# Minibinder changes against a fungal glutathione peroxidase

The binder covers a patch of a fungal glutathione peroxidase where a loop runs into a helix, presenting two tyrosines, a cysteine, a proline and a histidine, with charged residues nearby. Structures and outcomes alike are computed, not measured: each effect comes from comparing predicted interfaces.

Target sequence: MAAKQAAEKLISSHKVAVFSKTYCPYCHKTKSTLQGLNVPNVGILELDTESNGSDIQAYLKDKTGQNSVPNVFINGKHIGGNSDLQDLHSKGELQKLIAA

Starting binder, 86 residues: SDDDDDDDDVDALEEFIEDLEEYADDDDGLKDFKKDDAREYYRKLKRAIRYHVRKLDGKLSPKLEEKVEEVFDKLAEKYERVIEKN

A model of the two together, with the target as the first chain:
């Protein structure tokens, strides 16, 4: 219940929502890519520092089928993880999603 | 069900170790890190290890403790190599 609300709030309130862990190098890569594109509205939730982080991660698995981090949403739509984000970036498609 | 707080802490540590093992085995994972970013993530790694170990103080099995030390040593070496080069 609280986990669903926290996840959906981040997703709906930000252009890009990233569910992350502070020690994760793939999350770092995702954040760096977004920072390099000057995304104006990035919401980040560090699941390893949240008291209900495992519940949020479980909710995201139910919602999207993805248990891993980083777990990325753009314009409220599930994008996937770092590899999915990097693939969109290399094709120029990430830039278009951020501009829309 | 949700009343298994100690089991949740053990599960969280095991998940953390699995994540770290994956990162330690990925030779390409840190190639794009800049020196300052590598320092920051090394600090975060140490903090995360401390957090999980402290939560299980007195409950951490010697086998899990050894695994944490092993995977930390591997990652520490990788991050320090990035910090020294760029």
């Amino acid at each position: 219940m609280a986990a669903k609300q926290a996840a959906e709030k981040l997703i709906s309130s930000h252009k890009v929502a990233v569910f992350s862990k502070t020690y994760c190098p793939y999350c770092h890569k995702t954040k760096s890519t977004l920072q390099g594109l000057n995304v104006p509205n990035v919401g980040i939730l560090e699941l390893d520092t949240e008291s209900n982080g495992s519940d949020i991660q479980a909710y995201l698995k139910d919602k999207t089928g993805q248990n891993s981090v980083p777990n990325v949403f753009i314009n409220g739509k599930h994008i996937g993880g770092n590899s999915d984000l990097q693939d969109l970036h290399s094709k120029g498609e990430l830039q278009k999603l951020i501009a829309a | 069900s949700d009343d298994d707080d100690d089991d949740d802490d053990v599960d969280a540590l095991e998940e953390f170790i699995e994540d770290l093992e994956e990162y330690a085995d990925d030779d390409d994972g840190l190639k794009d890190f800049k020196k300052d970013d590598a320092r920051e993530y090394y600090r975060k790694l140490k903090r995360a290890i401390r957090y999980h170990v402290r939560k299980l103080d007195g409950k951490l099995s010697p086998k899990l403790e050894e695994k944490v030390e092993e995977v930390f040593d591997k990652l520490a070496e990788k991050y320090e190599r990035v910090i020294e080069k760029n």

The binder meets this patch with its first two helices and the loop between them. Each trial modifies the parent, the best design so far.

## Trial 1: A48V

Predicted affinity for A48V is lower than the parent's. Binder Ala48, in helix 2, rests against target Tyr23, whereas the variant cannot be placed reliably. Branched valine may crowd that spot or suit the helix less well.

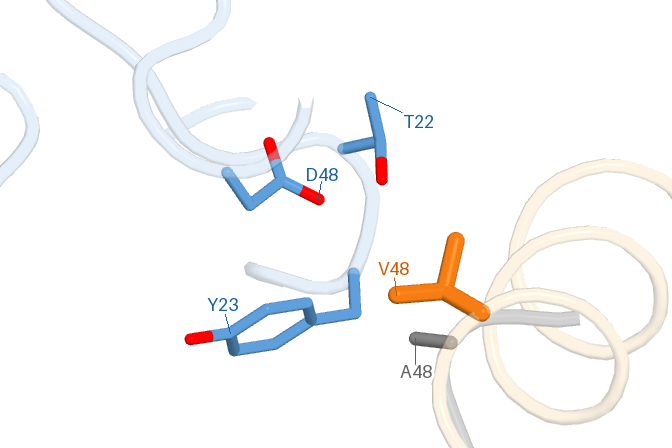
A48V laid onto the parent's pose near target Thr22, Tyr23 and Asp48, with the old side chain gray, the new one orange and target residues blue. The close-ups each come from a single predicted structure, whose polar contacts are dashed; the description keeps to bonds found in a majority of the models.

## Trial 2: D37N

D37N is probably a worse binder. Binder Asp37, in helix 2, touches target His28; with asparagine, the pose is uncertain. Asparagine keeps the size but removes the charge, suggesting that the histidine prefers a carboxylate neighbor.

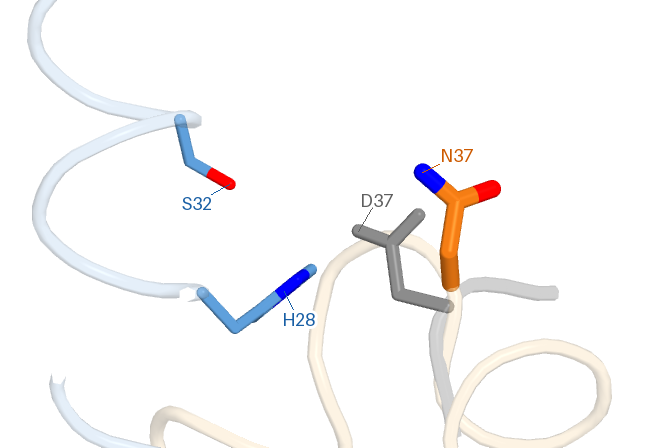
D37N laid onto the parent's pose near target His28 and Ser32.

## Trial 3: D37H

The D37H variant is predicted to bind less tightly than the parent. A bulkier ring replaces the acid facing target His28, and again no dependable pose emerges. Both results fit a preference for aspartate here.

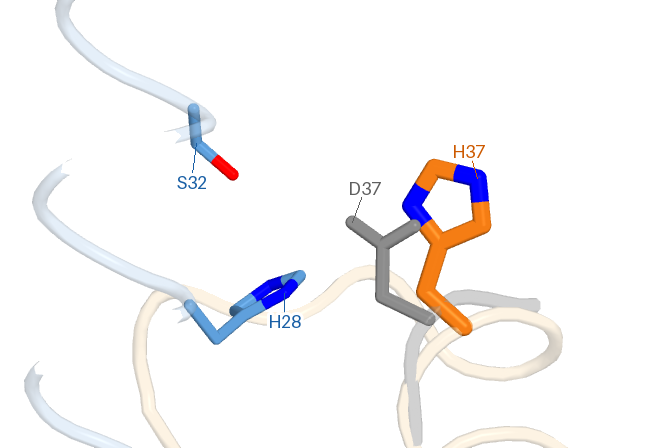
D37H laid onto the parent's pose near target His28 and Ser32.

## Trial 4: F16M

In computed affinity, F16M comes out far ahead and becomes the parent. Methionine, like phenylalanine, contacts target Tyr23 from helix 1. Binder Asp19 and Leu20 now join it, and binder Glu15 gains a salt bridge to target Lys21, although binder Lys44 leaves target Thr22. The slimmer, flexible side chain plausibly lets helix 1 settle closer.

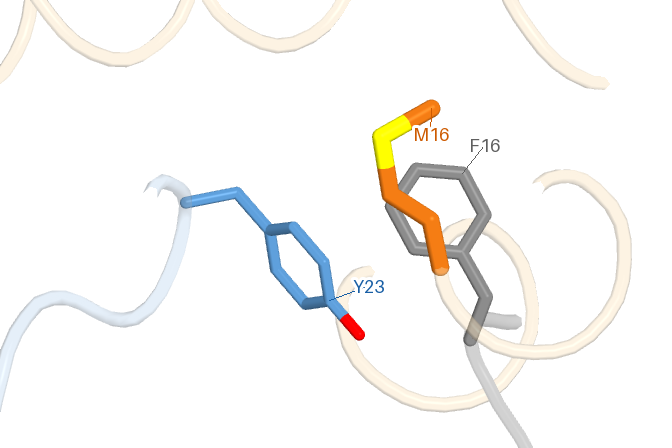
F16M beside target Tyr23.

## Trial 5: A12G+L20P+F33Y

In silico, A12G+L20P+F33Y looks like a large downgrade. In the parent, binder Ala12 has no regular target partner, Leu20 touches target Tyr23, and loop residue Phe33 meets target Pro25, His28 and Lys29. The variant has no reliable placement. Glycine and especially proline could destabilize helix 1, so the added hydroxyl at 33 cannot be judged separately.

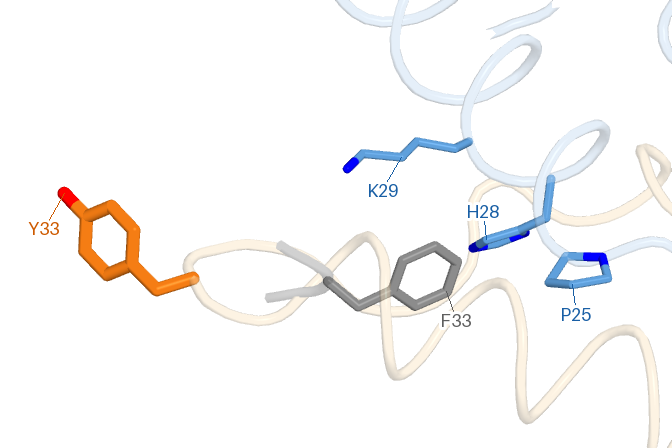
F33Y laid onto the parent's pose near target Pro25, His28 and Lys29.

## Trial 6: M16L+Y51R

Predicted affinity for M16L+Y51R is much lower. Binder Leu16 still reaches target Tyr23. In helix 2, however, Tyr51 lay against target Thr49, while arginine only grazes target Thr22, Asp48 and Thr49. Binder Lys44 and His52 lose their hydrogen bonds to target His28 and Asp48, respectively. Either change might shift helix 2.

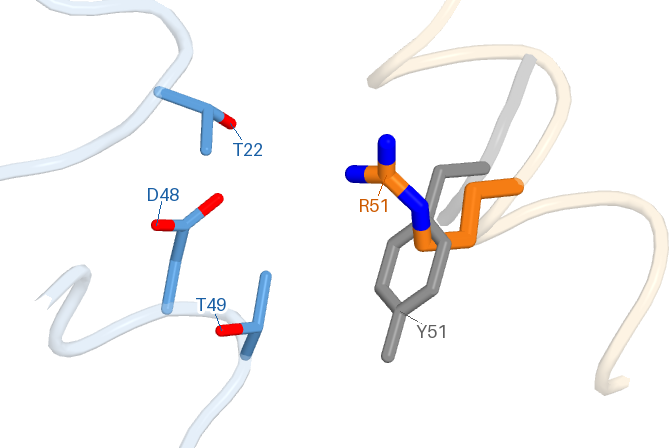
Y51R near target Thr22, Asp48 and Thr49.

## Trial 7: Y41M+K44N+H52R

Y41M+K44N+H52R is probably a better binder, and all three helix 2 changes carry forward. Binder Met41 keeps tyrosine's contacts with target Tyr23, Cys24, Pro25 and His28, without its hydrogen bond to the Tyr23 backbone. Asn44 trades lysine's bond to target His28 for one to the target Thr22 backbone. Arg52 bonds to the backbone of target Asp48, a residue that histidine also bonded.

Binder Asp37 exchanges a backbone bond to target His28 for a side-chain one, and binder Gly29 gains a backbone bond to target Lys29. Removing Lys44 may free the histidine for Asp37, but no change is isolated.

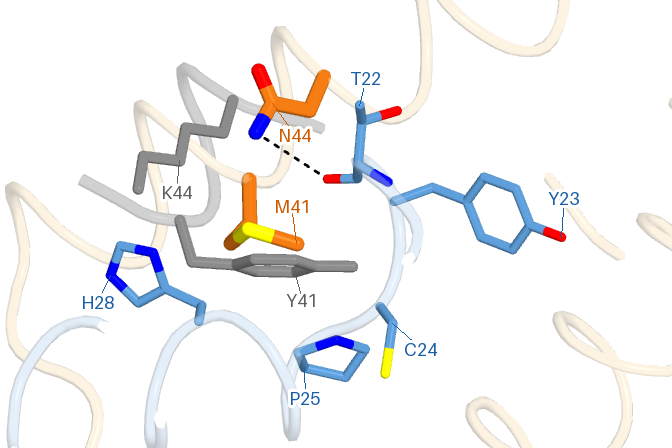
Y41M+K44N near target Thr22, Tyr23, Cys24, Pro25 and His28.

## Trial 8: D19A+L20R+L30V

The D19A+L20R+L30V variant is predicted to bind far less tightly. The parent's Asp19 forms a salt bridge with target Lys21 and a hydrogen bond with target Tyr23; alanine can make neither. Arginine puts charge where binder Leu20 touches that tyrosine, and valine shortens loop residue Leu30 beside target Pro25. Any of these could underlie the uncertain pose.

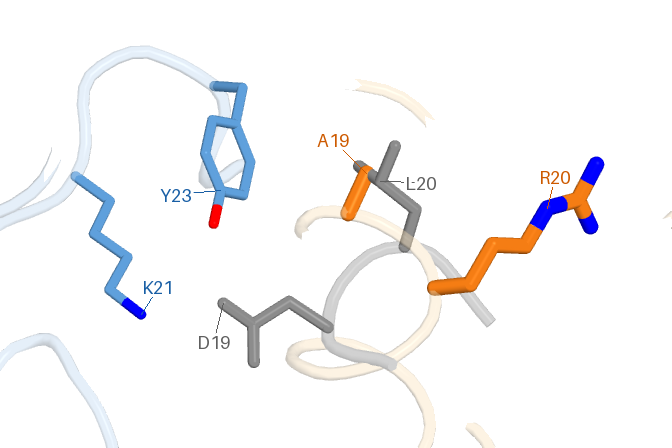
D19A+L20R near target Lys21 and Tyr23.

## Trial 9: D19V+F33W

In computed affinity, D19V+F33W comes out behind. Binder Val19 touches target Tyr23 and Cys24 but forfeits aspartate's salt bridge and hydrogen bond. Trp33 retains target Pro25 and His28, yet both it and binder Gly29 lose target Lys29. The new nonpolar contact apparently does not repay these losses.

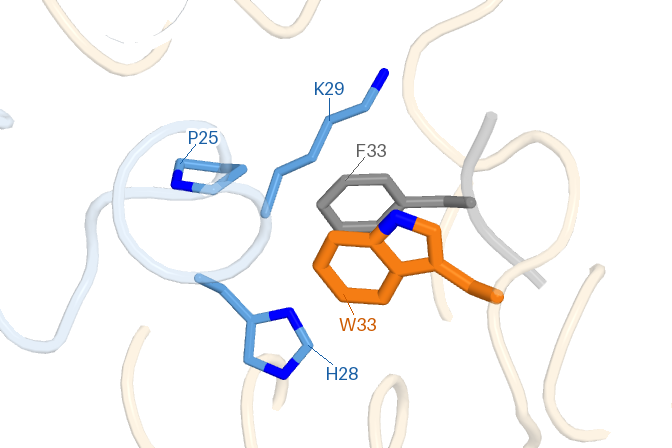
F33W near target Pro25, His28 and Lys29.

## Trial 10: D19M+D26W+R52K

Modelling makes D19M+D26W+R52K look like a large downgrade. All three positions make polar links in the parent: Asp19 to target Lys21 and Tyr23, loop residue Asp26 to target Tyr26, and Arg52 to the target Asp48 backbone. The variant's placement is unresolved, perhaps because two acids give way to hydrophobic side chains.

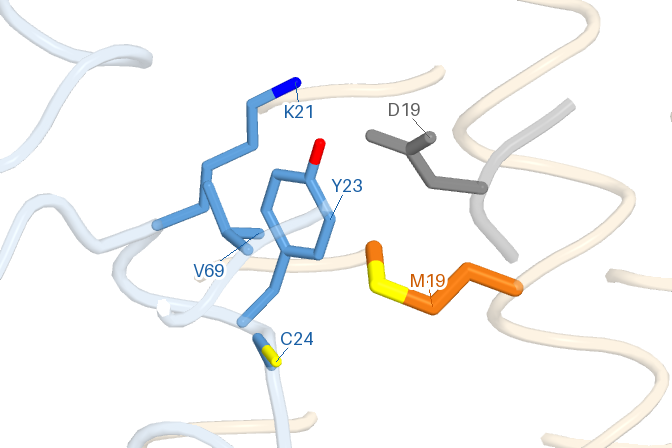
D19M near target Lys21, Tyr23, Cys24 and Val69.

## Trial 11: M16Y+D19R

Predicted affinity for M16Y+D19R is much lower, with no trustworthy pose. Tyrosine restores a ring at binder position 16 beside target Tyr23, where methionine outperformed phenylalanine. Arginine at 19 may repel target Lys21, which aspartate attracted.

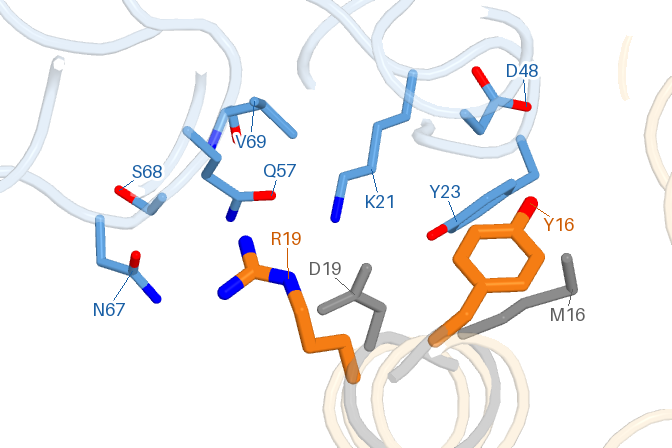
M16Y+D19R laid onto the parent's pose near target Lys21, Tyr23, Asp48, Gln57 and Val69.

## Trial 12: E15K+D19Y+Y79K

E15K+D19Y+Y79K is probably a far worse binder. Binder Glu15 and Asp19 both pair with target Lys21, while Tyr79, in helix 3, only brushes target Tyr23 and Pro25. No convincing complex emerges. Removing both acids and placing a lysine near the target's lysine is a plausible cause.

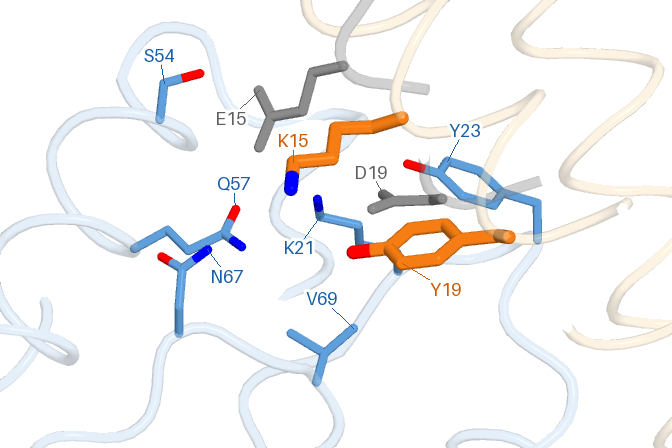
E15K+D19Y laid onto the parent's pose near target Lys21, Tyr23, Ser54 and Gln57.

## Trial 13: Y23F+G29D

The Y23F+G29D variant is predicted to bind far less tightly. Binder Tyr23, in helix 1, spans target Tyr23, Cys24, Pro25 and Tyr26; phenylalanine keeps only the last two. In the loop, Asp29 bonds to target Tyr26 instead of making glycine's backbone bond to target Lys29. Binder Asp37 also loses its bond to target His28. The missing hydroxyl or a redirected loop could be responsible.

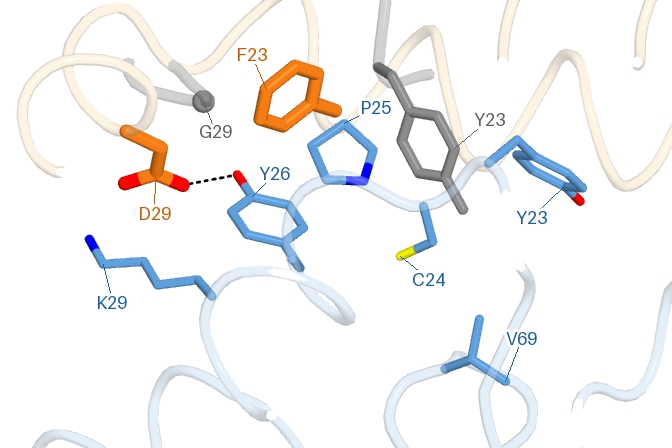
Y23F+G29D near target Tyr23, Cys24, Pro25, Tyr26 and Lys29.

## Trial 14: D19F+L20M

In computed affinity, D19F+L20M comes out far behind, and its pose is uncertain. Methionine keeps binder position 20 hydrophobic beside target Tyr23, but phenylalanine cannot reproduce Asp19's polar links to target Lys21 and Tyr23. The lost acid is the likelier cause, though it is not tested alone.

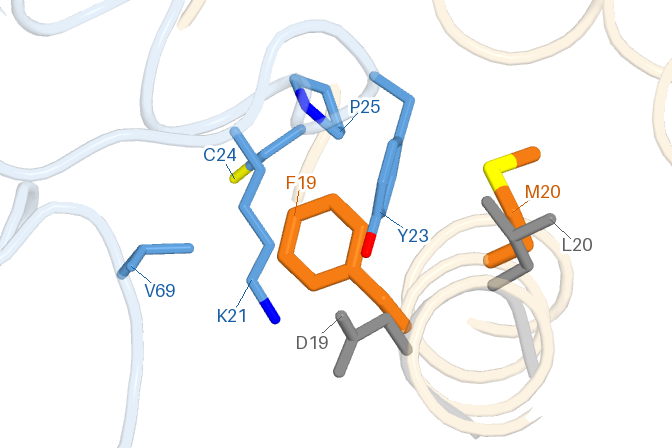
D19F+L20M laid onto the parent's pose near target Lys21, Tyr23, Cys24 and Pro25.

## Trial 15: D37G+E40N

In silico, D37G+E40N looks like a large downgrade. Binder Asp37 hydrogen-bonds to target His28 and Glu40 skims it; neither replacement keeps a consistent contact. Further along helix 2, Ala48 loses target Tyr23 and Arg52 loses its bond to target Asp48. This fits Asp37 anchoring the helix, although glycine may also loosen it.

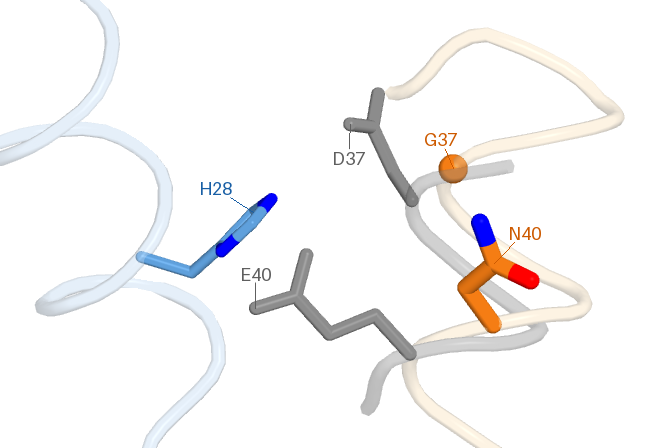
D37G+E40N near target His28.

## Trial 16: D26W+A48D

Predicted affinity for D26W+A48D is much lower. Binder Trp26 lies against target Pro25 and Tyr26 but gives up aspartate's hydrogen bond to the latter. Aspartate at binder position 48 loses alanine's contact with target Tyr23, possibly because charge suits that spot poorly. Binder Gly29 and Asp37 also lose their bonds to target Lys29 and His28, respectively.

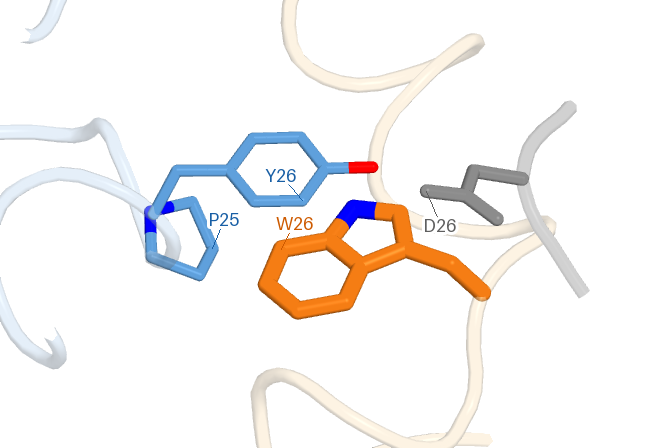
D26W near target Pro25 and Tyr26.

## Trial 17: L20F+Y79E

L20F+Y79E is probably a far worse binder. Binder Phe20 loses leucine's contact with target Tyr23, and Glu79 loses tyrosine's light touch on target Tyr23 and Pro25. Binder Leu45 now reaches target Tyr23, but the loop's bonds to target Tyr26 and Lys29 vanish. Either change may disturb the binder's own helix packing.

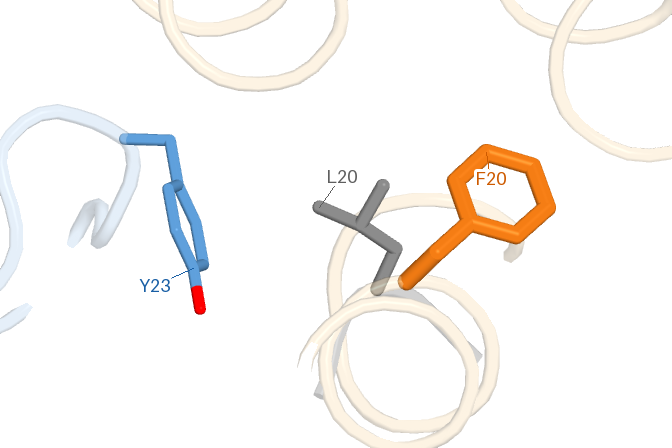
L20F near target Tyr23.

## Trial 18: D8R+G29M

The D8R+G29M variant is predicted to bind more tightly and becomes the parent. In helix 1, Asp8 had no regular partner, whereas arginine forms a salt bridge with target Asp55. Unlike the earlier aspartate, Met29 preserves the backbone bond to target Lys29, and it covers target Pro25 as binder Leu30 and Met41 leave it. Binder Asp28 adds another backbone bond to target Lys29. Both changes look complementary to the target, so neither takes sole credit.

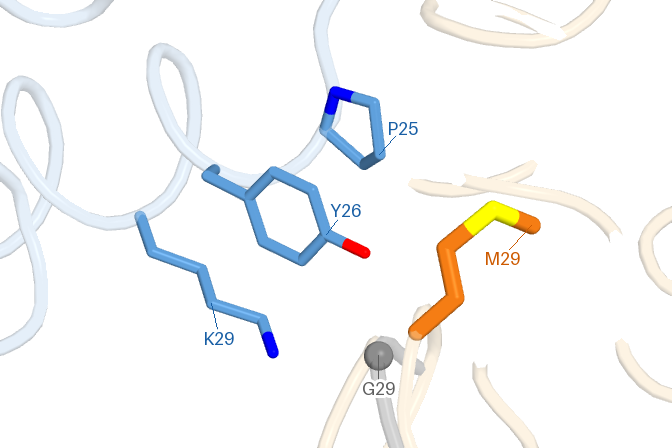
G29M near target Pro25, Tyr26 and Lys29.

## Trial 19: Y23D+R52H+K59H

In computed affinity, Y23D+R52H+K59H comes out far behind. Binder Asp23 keeps only target Pro25 from tyrosine's broad footprint. His52 still bonds to target Asp48, though no longer through that residue's backbone, and loop position 59 stays unengaged. Binder Glu15, Asp28 and Asn44 each lose a hydrogen bond. Removing the ring is the most plausible cause.

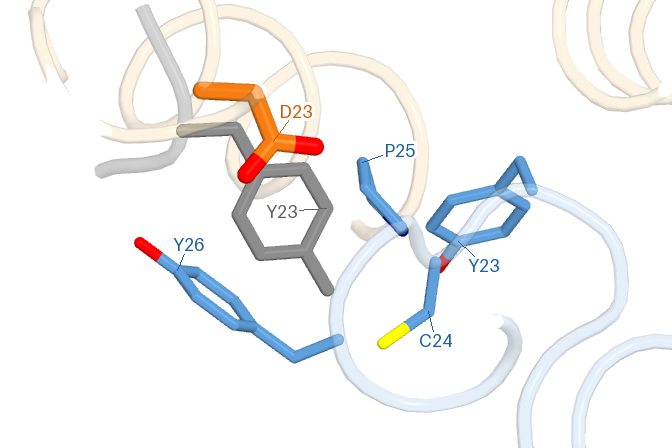
Y23D near target Tyr23, Cys24, Pro25 and Tyr26.

## The resulting design

The best design is D8R+F16M+G29M+Y41M+K44N+H52R, from trial 18. It has a confidently modelled interface and is predicted to bind far better than the start.

Final sequence: SDDDDDDRDVDALEEMIEDLEEYADDDDMLKDFKKDDAREMYRNLKRAIRYRVRKLDGKLSPKLEEKVEEVFDKLAEKYERVIEKN

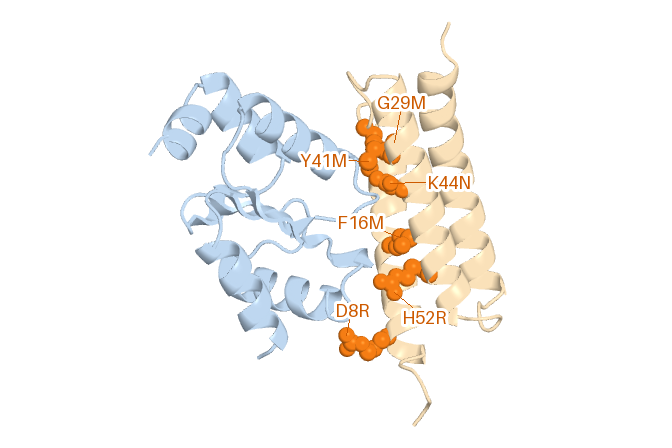
The final complex, with the target pale blue, the binder pale orange and changed side chains as orange spheres.

## What this target wants

The predictions favor surrounding target Tyr23 with nonpolar side chains of modest bulk: binder Met16, Leu20, Met41 and Ala48. Binder Tyr23 supplies a broad aromatic face across target Tyr23 through Tyr26, while binder Met29 and Phe33 cover target Pro25.

Around this core, they favor matched polar partners: binder Glu15 and Asp19 for target Lys21, Asp26 for target Tyr26, Asp37 for target His28, and Arg8 for target Asp55. Binder Asn44 and Arg52 bond to the target backbone, and the binder's loop backbone holds target Lys29.

The predictions argue against replacing the binder's Asp19, Tyr23 or Asp37, enlarging Ala48, returning a ring to position 16, or putting proline or glycine into the contacting helices. Only positions 16, 37 and 48 are tested singly; the other preferences are inferred from contacts and combined changes.